The target was an HXTX domain-containing phosphoesterase from Candidatus Magasanikbacteria, possibly a single domain of the full protein. Its site comprised exposed β-strands and the neighboring helices and loops.

Target sequence: MQKIFHITAQVDLNLYPRWIDIFRETYDKPYPMHISLKTNTYCQEEATTHIKKELKELCKNYTTMHLQFHGIFTKKTDNGWSIMIRAEENTQLLKLQKEISKTFSTYGDHIAKQYAEFELSFIPHITIGRRLSDENFREAQNMIHDDSLATATIQKIVLTIVDNAVFEEWTDPQNKTVFVL

Starting binder, a 92-residue miniprotein: MFSDEEIEKMSAKELKELVEELIKKGKIKLLKKYGNFYSLKTKKGIILDVHFSGEKVPEVWLPLGSSPNVLPNNFSSPIDAVREFLKRKLKE

Co-folded model of the target and the binder:
């Protein structure tokens, strides 16, 4: 049976402008705030136990990470506009992502072809708005008044395993395995 | 150097080669390279983050803002943002 897995770093903002909460409620539906470390990739159900074990062993080498964010960026894709907050480089996070990419390199059947290239071109960021129409994007820009950004901590690496790439499954705690750093 | 018309006709590969030449000549600052993702800045402060992938520019990231040194965020495709960046750079 085919599954989809996604590895993320859970991002806990420390001090941040309140407009970010209001913005995300309006334009991103409240996904848990995260940085993608391995994008959504197909695997067989039989592989899920191995993926969990490998990720557990890898995470043992890391402790809580502290991040700074430095800018708001936008991109337009075929699915609409995304609004992202870009993290300043963190040596431990870059090392972790590189080790995840290497450890799980045999899992290359990404939901979208470009995800493989994005994994190799890792730019740590959080997404605060996604799939915005041109009209919603223009409205969203009016809510953004300050590019001064928060600090954050990463204490949890999250493995999500789902049958379907839908919001209800991605946010269901029963689909998640959490590794505390 | 290159006219606006010439830049409009360039492929993604040619645009990448021009960007790399301008970096080598010190005419564009390469802030950071993430694999095939280039973070670029002109002397006037125009920023473009661009992903080059063979014959395509799959995405660009534009800082949010409205000053004259911020590229507009109304491009129909990412490659057009690269072309506008270069047109503005070559007019500096």
């Amino acid at each position: 049976m085919q599954k989809i897995f996604h590895i993320t770093a859970q991002v806990d903002l420390n001090l941040y402008p309140r407009w970010i909460d209001i913005f995300r409620e309006t334009y991103d539906k409240p996904y848990p705030m995260h940085i993608s470390l391995k994008t959504n990739t197909y695997c067989q159900e039989e592989a899920t136990t191995h993926i969990k074990k490998e990720l557990k062993e890898l995470c043992k080498n890391y402790t809580t990470m502290h991040l700074q964010f430095h800018g708001i960026f936008t991109k337009k894709t075929d699915n609409g506009w995304s609004i992202m907050i870009r993290a300043e480089e963190n040596t431990q996070l870059l090392k972790l992502q590189k080790e995840i990419s290497k450890t799980f390199s045999t899992y290359g059947d990404h939901i979208a072809k470009q995800y493989a290239e994005f994994e190799l071109s890792f730019i740590p960021h959080i997404t605060i708005g996604r799939r915005l129409s041109d009209e919603n994007f223009r409205e969203a820009q009016n809510m953004i008044h300050d590019d001064s950004l928060a600090t954050a901590t990463i204490q949890k690496i999250v493995l999500t395993i789902v049958d379907n790439a839908v919001f209800e499954e991605w946010t269901d705690p029963q689909n998640k395995t959490v590794f505390v750093l | 150097m290159f006219s606006d018309e010439e830049i409009e006709k360039m492929s993604a590969k040619e645009l990448k080669e021009l960007v790399e030449e301008l970096i080598k000549k010190g005419k564009i600052k390469l802030l950071k390279k993430y694999g095939n993702f280039y973070s670029l800045k002109t002397k006037k402060g125009i920023i473009l983050d661009v992903h080059f992938s063979g014959e395509k520019v799959p995405e660009v990231w534009l800082p949010l803002g409205s000053s004259p040194n911020v590229l507009p965020n109304n491009f129909s495709s990412p490659i057009d943002a690269v072309r506008e960046f270069l047109k503005r750079k070559l007019k500096e």

All structures and binding effects described here were computed; none were measured. Each design was made from the best one so far, the parent. At the start, the binder's fourth strand paired with the target backbone around I72 and T74, while binder W61 lay against target F73, K75, M84, I123 and H125.

Entry for Y34M+F75E: a large predicted regression from the parent. Binder Y34, on the first strand, had packed against target S121 and I123 and made a backbone hydrogen bond to S121. Binder F75, in a loop, had only grazed target K76. The pair removed two aromatic rings and added a charge, but no reliable complex emerged to show which change mattered.

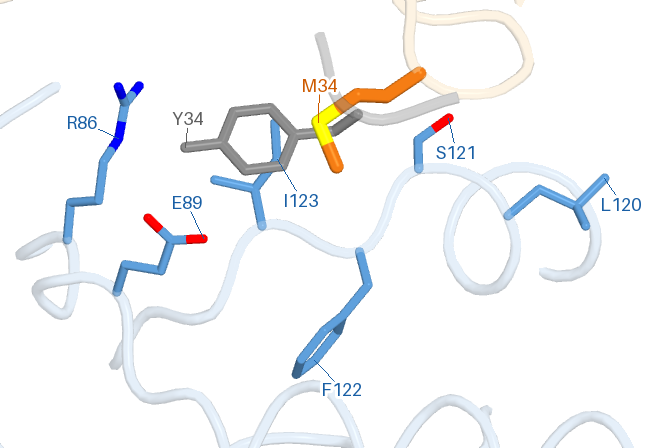
Y34M near target S121 and I123, with the old side chain in gray, the new one in orange and target residues in blue. Dashes in these pictures mark polar contacts in a single prediction; only those that persist from model to model count as bonds in the text.

Honestly, the F37H mutant looked like a wash in the model. Histidine on the second strand rested against target I123 as phenylalanine had, suggesting that a more polar ring could serve here. Binder S39 gained a hydrogen bond to target R86 without evident benefit, and the parent was kept.

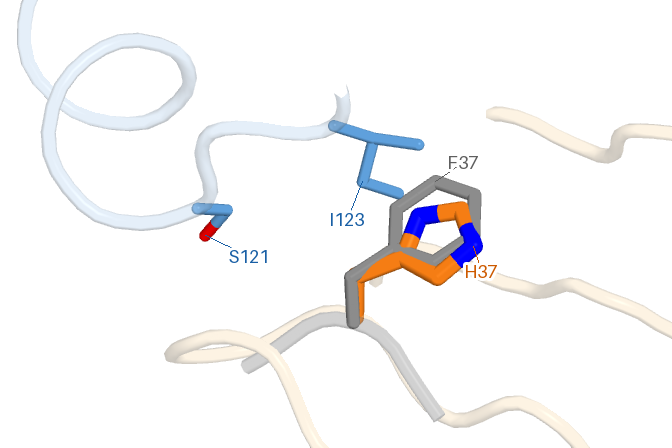
F37H beside target S121 and I123.

Computationally, the binder carrying F37Y+V60L bound far less favorably than the parent. Binder F37 had leaned on target I123, and V60, on the fourth strand, had brushed target T74 and K75. Both replacements added bulk and might have crowded the interface, but the placement was too uncertain to blame either.

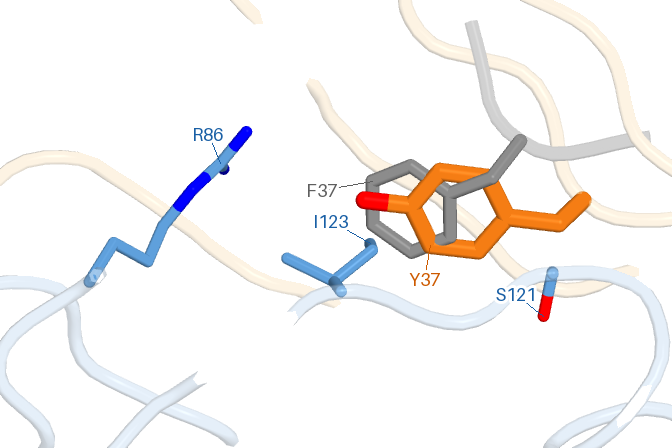
F37Y with target R86, S121 and I123.

The S77Q variant was predicted to engage the target more strongly than the parent did, and was carried forward. The loop serine had no consistent target contact, and glutamine only skimmed target K76. However, binder V60 gained a backbone hydrogen bond with K76, binder L62 met target W81, and binder E59 traded its salt bridge with target K75 for packing on target T77. The benefit was probably indirect, through longer pairing between the strands.

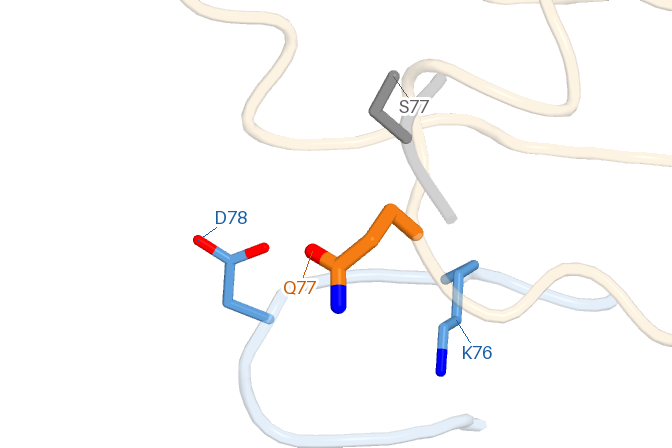
S77Q near target K76 and D78.

Entry for F75Q: a steep predicted regression from the parent. Phenylalanine had lightly touched target K76 and W81, and glutamine retained only the former. The strand contacts that had arrived with S77Q disappeared. Binder E59 recovered its salt bridge and Y34 hydrogen-bonded to target R86, evidently without compensating. The ring may have supported the binder's own loop and adjoining strand.

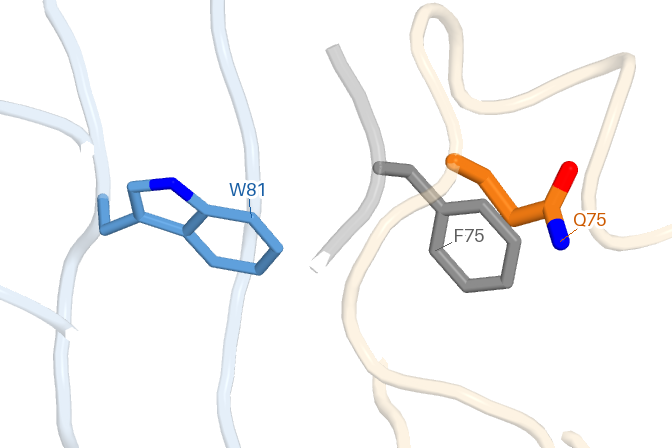
F75Q beside target W81.

The Y34H+P58N mutant looked like an improvement in the model and became the parent. Where tyrosine had packed on target S121, histidine lay against target E117 and L120. On the fourth strand, asparagine kept proline's glancing contacts with target K76, T77 and D78 and also brushed Q114. Binder K56 formed a salt bridge with target D78. A better-fitting ring or a freer backbone could have helped; the two replacements were never separated.

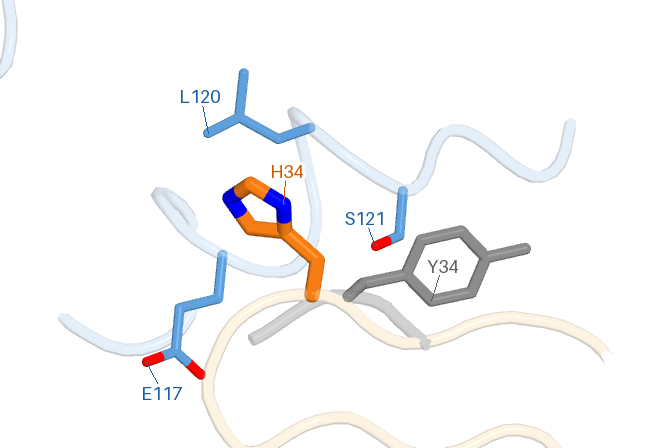
Y34H with target E117, L120 and S121.

Computationally, the binder carrying I47E bound comparably to the parent, which was retained. Isoleucine on the third strand had made no lasting target contact, and glutamate only grazed target F73. The new charge found no salt-bridge partner, consistent with a peripheral position.

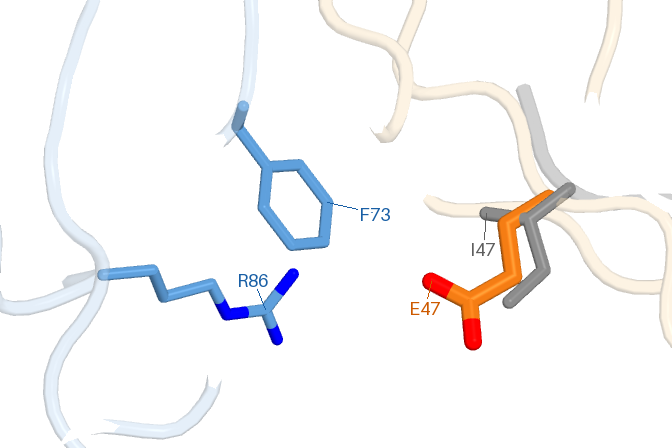
I47E near target F73 and R86.

The L64V variant was predicted to engage the target less strongly than the parent did. This loop residue kept its backbone hydrogen bond and packing with target I72, but exchanged target T74 and Q141 for F73 and I144. The shorter side chain perhaps filled the space between target strand and helix less well. Contacts also shifted elsewhere, including a new salt bridge from binder K32 to target E89, without rescuing the design.

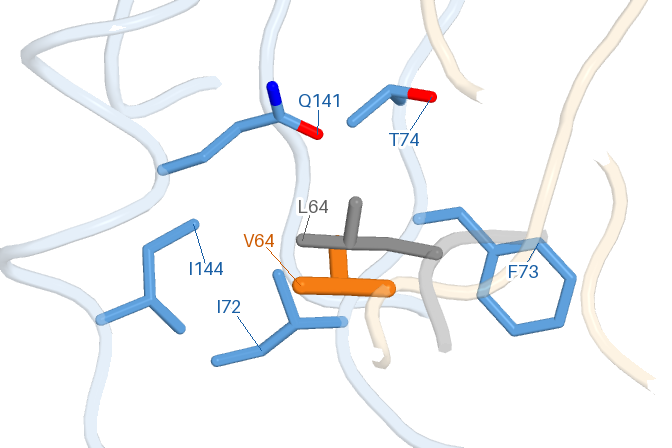
L64V among target I72, F73, T74, Q141 and I144.

Entry for K56Q+V60R: a major predicted regression from the parent. Binder K56 had supplied the salt bridge to target D78, while V60 had both packed on target K76 and paired with its backbone. Glutamine lacked the charge for that bridge, and arginine put a positive charge near K76. Either could have hurt, but no dependable binding arrangement was obtained.

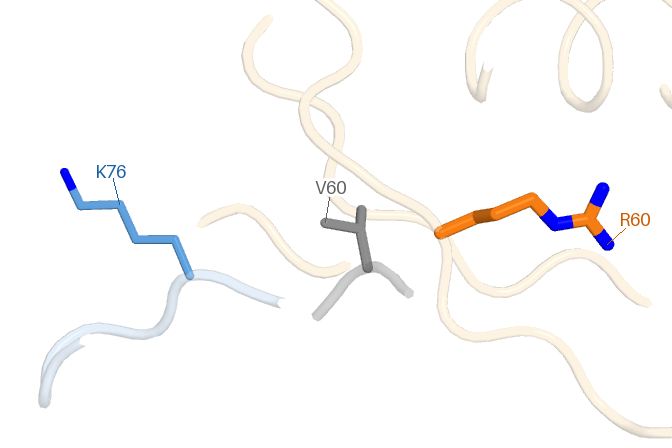
V60R beside target K76.

The E59Q mutant looked like a wash in the prediction and was set aside. Glutamine preserved this strand position's packing on target K75 and T77 and added target F118. Glutamate had made no salt bridge in the parent, which may explain why its charge was dispensable.

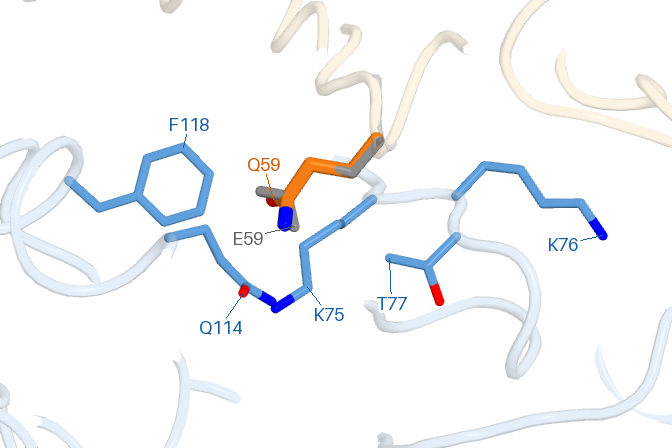
E59Q with target K75, T77 and F118.

Computationally, the binder carrying L64F bound more favorably than the parent and took its place. Phenylalanine kept the backbone bond to target I72 and the packing on I72, T74 and Q141, while also reaching I144. A hydrogen bond between the binder L62 backbone and target T74 was lost, though their backbones stayed paired. Together with the valine result, this suggested that the largely hydrophobic patch rewarded a larger side chain.

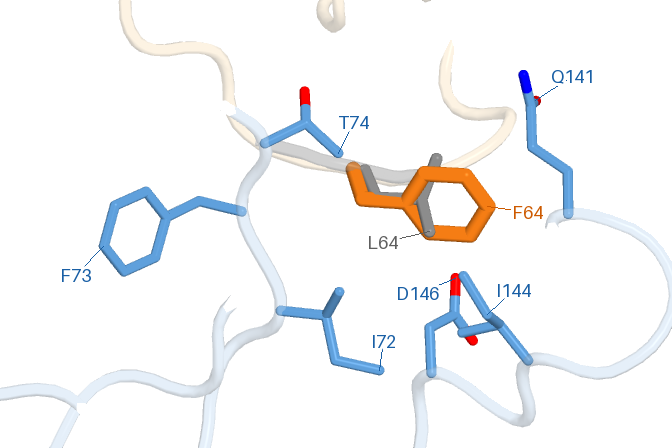
L64F among target I72, T74, Q141 and I144.

The N73I+Q77E variant was predicted to engage the target much less strongly than the parent did. Binder N73, in a loop, had hydrogen-bonded to target T74 and the backbone of Q141 while packing on T74, W81 and F137. Isoleucine, with no polar side-chain atoms, retained only the packing on W81 and F137. Glutamate at binder position 77 still grazed target K76 but no longer D78, a like charge. The missing hydrogen bonds were a plausible cause, though neither replacement was tested alone.

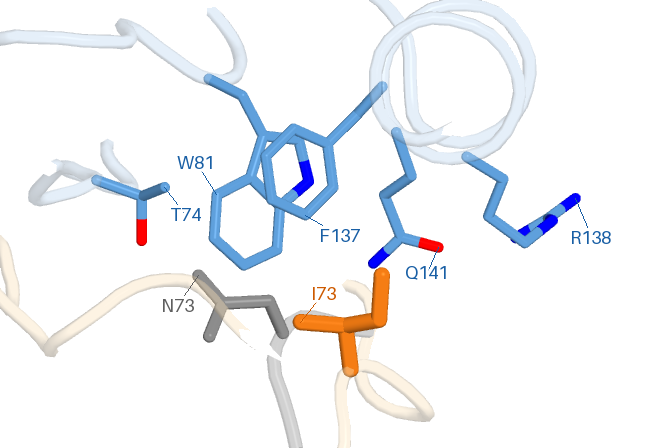
N73I with target T74, W81, F137 and Q141.

Entry for L62I: essentially no predicted change from the parent, which stayed. Isoleucine maintained the strand pairing with target T74 and added another hydrogen bond to it through the backbone, but gave up leucine's contact with target W81. Binder D49 also formed a salt bridge with target R86. These changes may have offset one another.

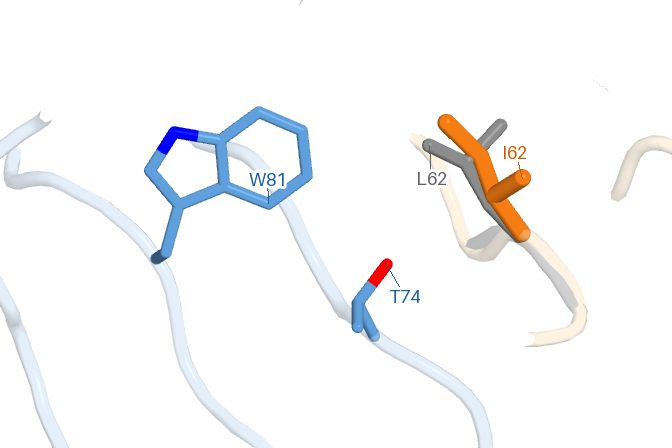
L62I beside target T74 and W81.

Honestly, H51W looked like a wash computationally and was not adopted. Histidine on the third strand had packed against target Q114 and F118 and hydrogen-bonded to E117. Tryptophan kept only F118, while the bridge from binder D49 to target R86 appeared again. The larger ring or that bridge might have made up for the lost contacts.

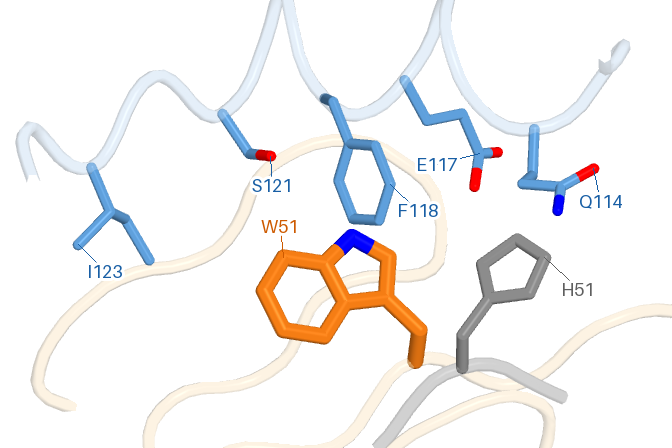
H51W with target Q114, E117 and F118.

Computationally, the binder carrying P63L bound about as well as the parent, so proline remained. At the end of the fourth strand, it had lightly touched target I72 and F73. Leucine packed more fully on F73, but that extra hydrophobic contact brought no evident advantage.

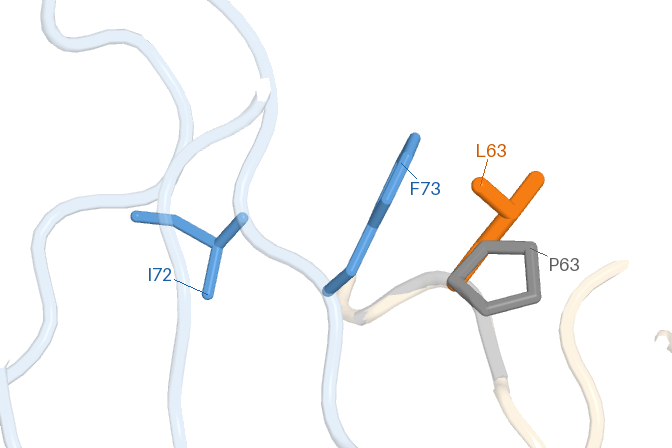
P63L beside target I72 and F73.

The F75Q variant, made this time from the parent containing F64, was predicted to engage the target far less strongly. Of phenylalanine's faint contacts with target K76, W81 and D134, glutamine kept only D134. Binder W61 lost its packing on target F73, and binder N73 lost its packing on target T74 and W81. As before, the effects spread beyond the replacement, supporting a structural role for the ring.

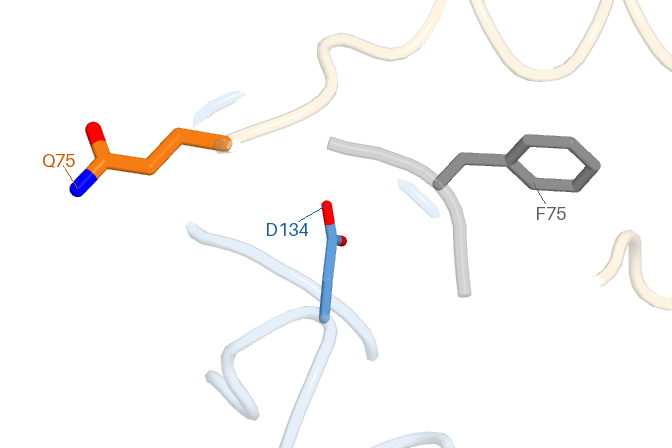
F75Q near target D134, with the old binder laid onto the new pose.

Entry for P63V+N73F: a large predicted regression from the parent. Valine packed on target F73, as leucine had. Phenylalanine at binder position 73 preserved the packing on target T74, W81 and F137 but lost the hydrogen bonds to T74 and Q141. The tolerance of P63L and the similar losses with N73I pointed toward the missing asparagine, although valine could also have contributed.

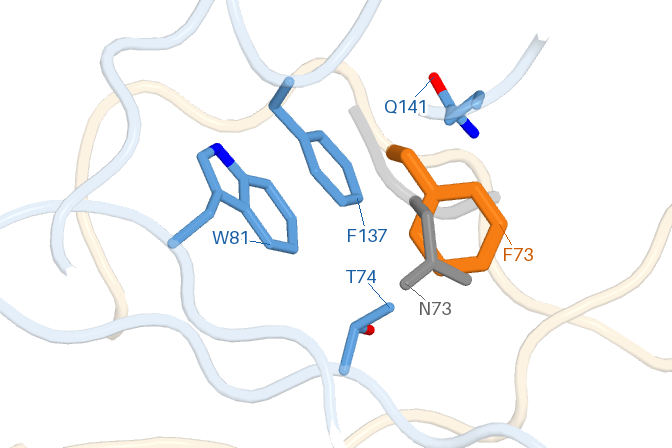
N73F among target T74, W81, F137 and Q141.

The L62G mutant looked like a step backward in the model. Glycine still paired with the target T74 backbone but could not reach target W81. Binder H51 also lost its packing on target Q114, and binder N73 on target T74. Since isoleucine had given up W81 without penalty, the likelier problem was that flexible glycine, with no side chain, supported the strand poorly.

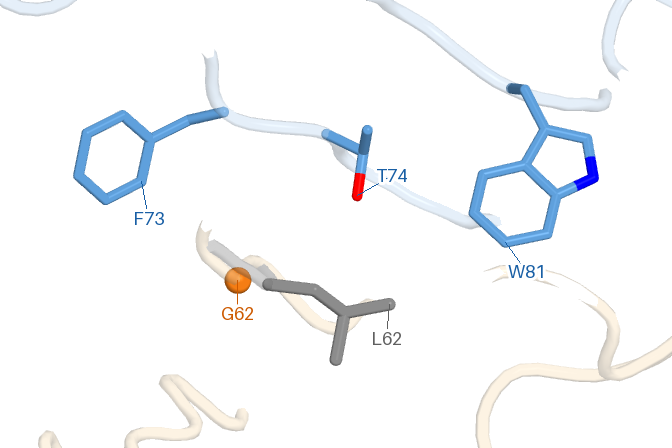
L62G near target F73, T74 and W81.

The best design overall carried Y34H+P58N+L64F+S77Q. It was predicted to bind far better than the starting binder, with a confidently modelled interface.

Final binder: MFSDEEIEKMSAKELKELVEELIKKGKIKLLKKHGNFYSLKTKKGIILDVHFSGEKVNEVWLPFGSSPNVLPNNFSQPIDAVREFLKRKLKE

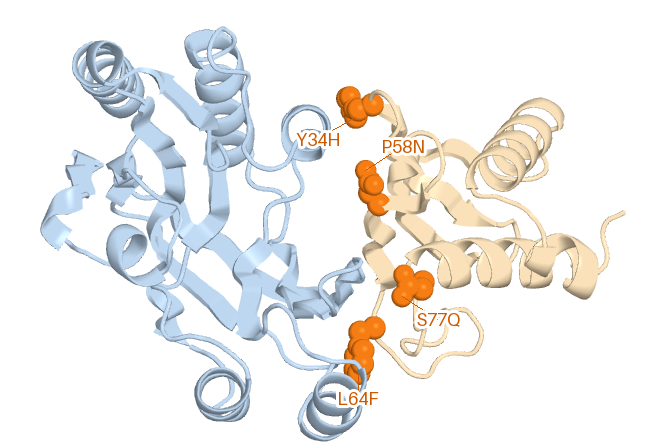
The whole final complex, with the target in pale blue, the binder in pale orange and side chains that differ from the start as orange spheres.

Against this target, the predictions favored an extended backbone pairing, with binder V60, L62 and F64 bonded to target K76, T74 and I72. Position 62 accepted either leucine or isoleucine, while position 64 did best with a large aromatic reaching target Q141 and I144. Binder W61 covered the patch around target F73, M84 and I123, though it was never varied. The favored loop had a hydrogen-bonding asparagine at 73, phenylalanine at 75 and glutamine at 77, the last two apparently acting indirectly. Binder H34 beside target L120, N58, and the salt bridge from K56 to target D78 also belonged to the preferred design, with their individual contributions unresolved.

Binder positions 37, 47, 51, 59 and 63 each tolerated a single replacement without predicted gain. The predictions argued against glutamine at 75, valine at 64 and glycine at 62. Less certainly, because these came only in pairs, they also disfavored hydrophobic replacements for N73 and larger side chains at 60.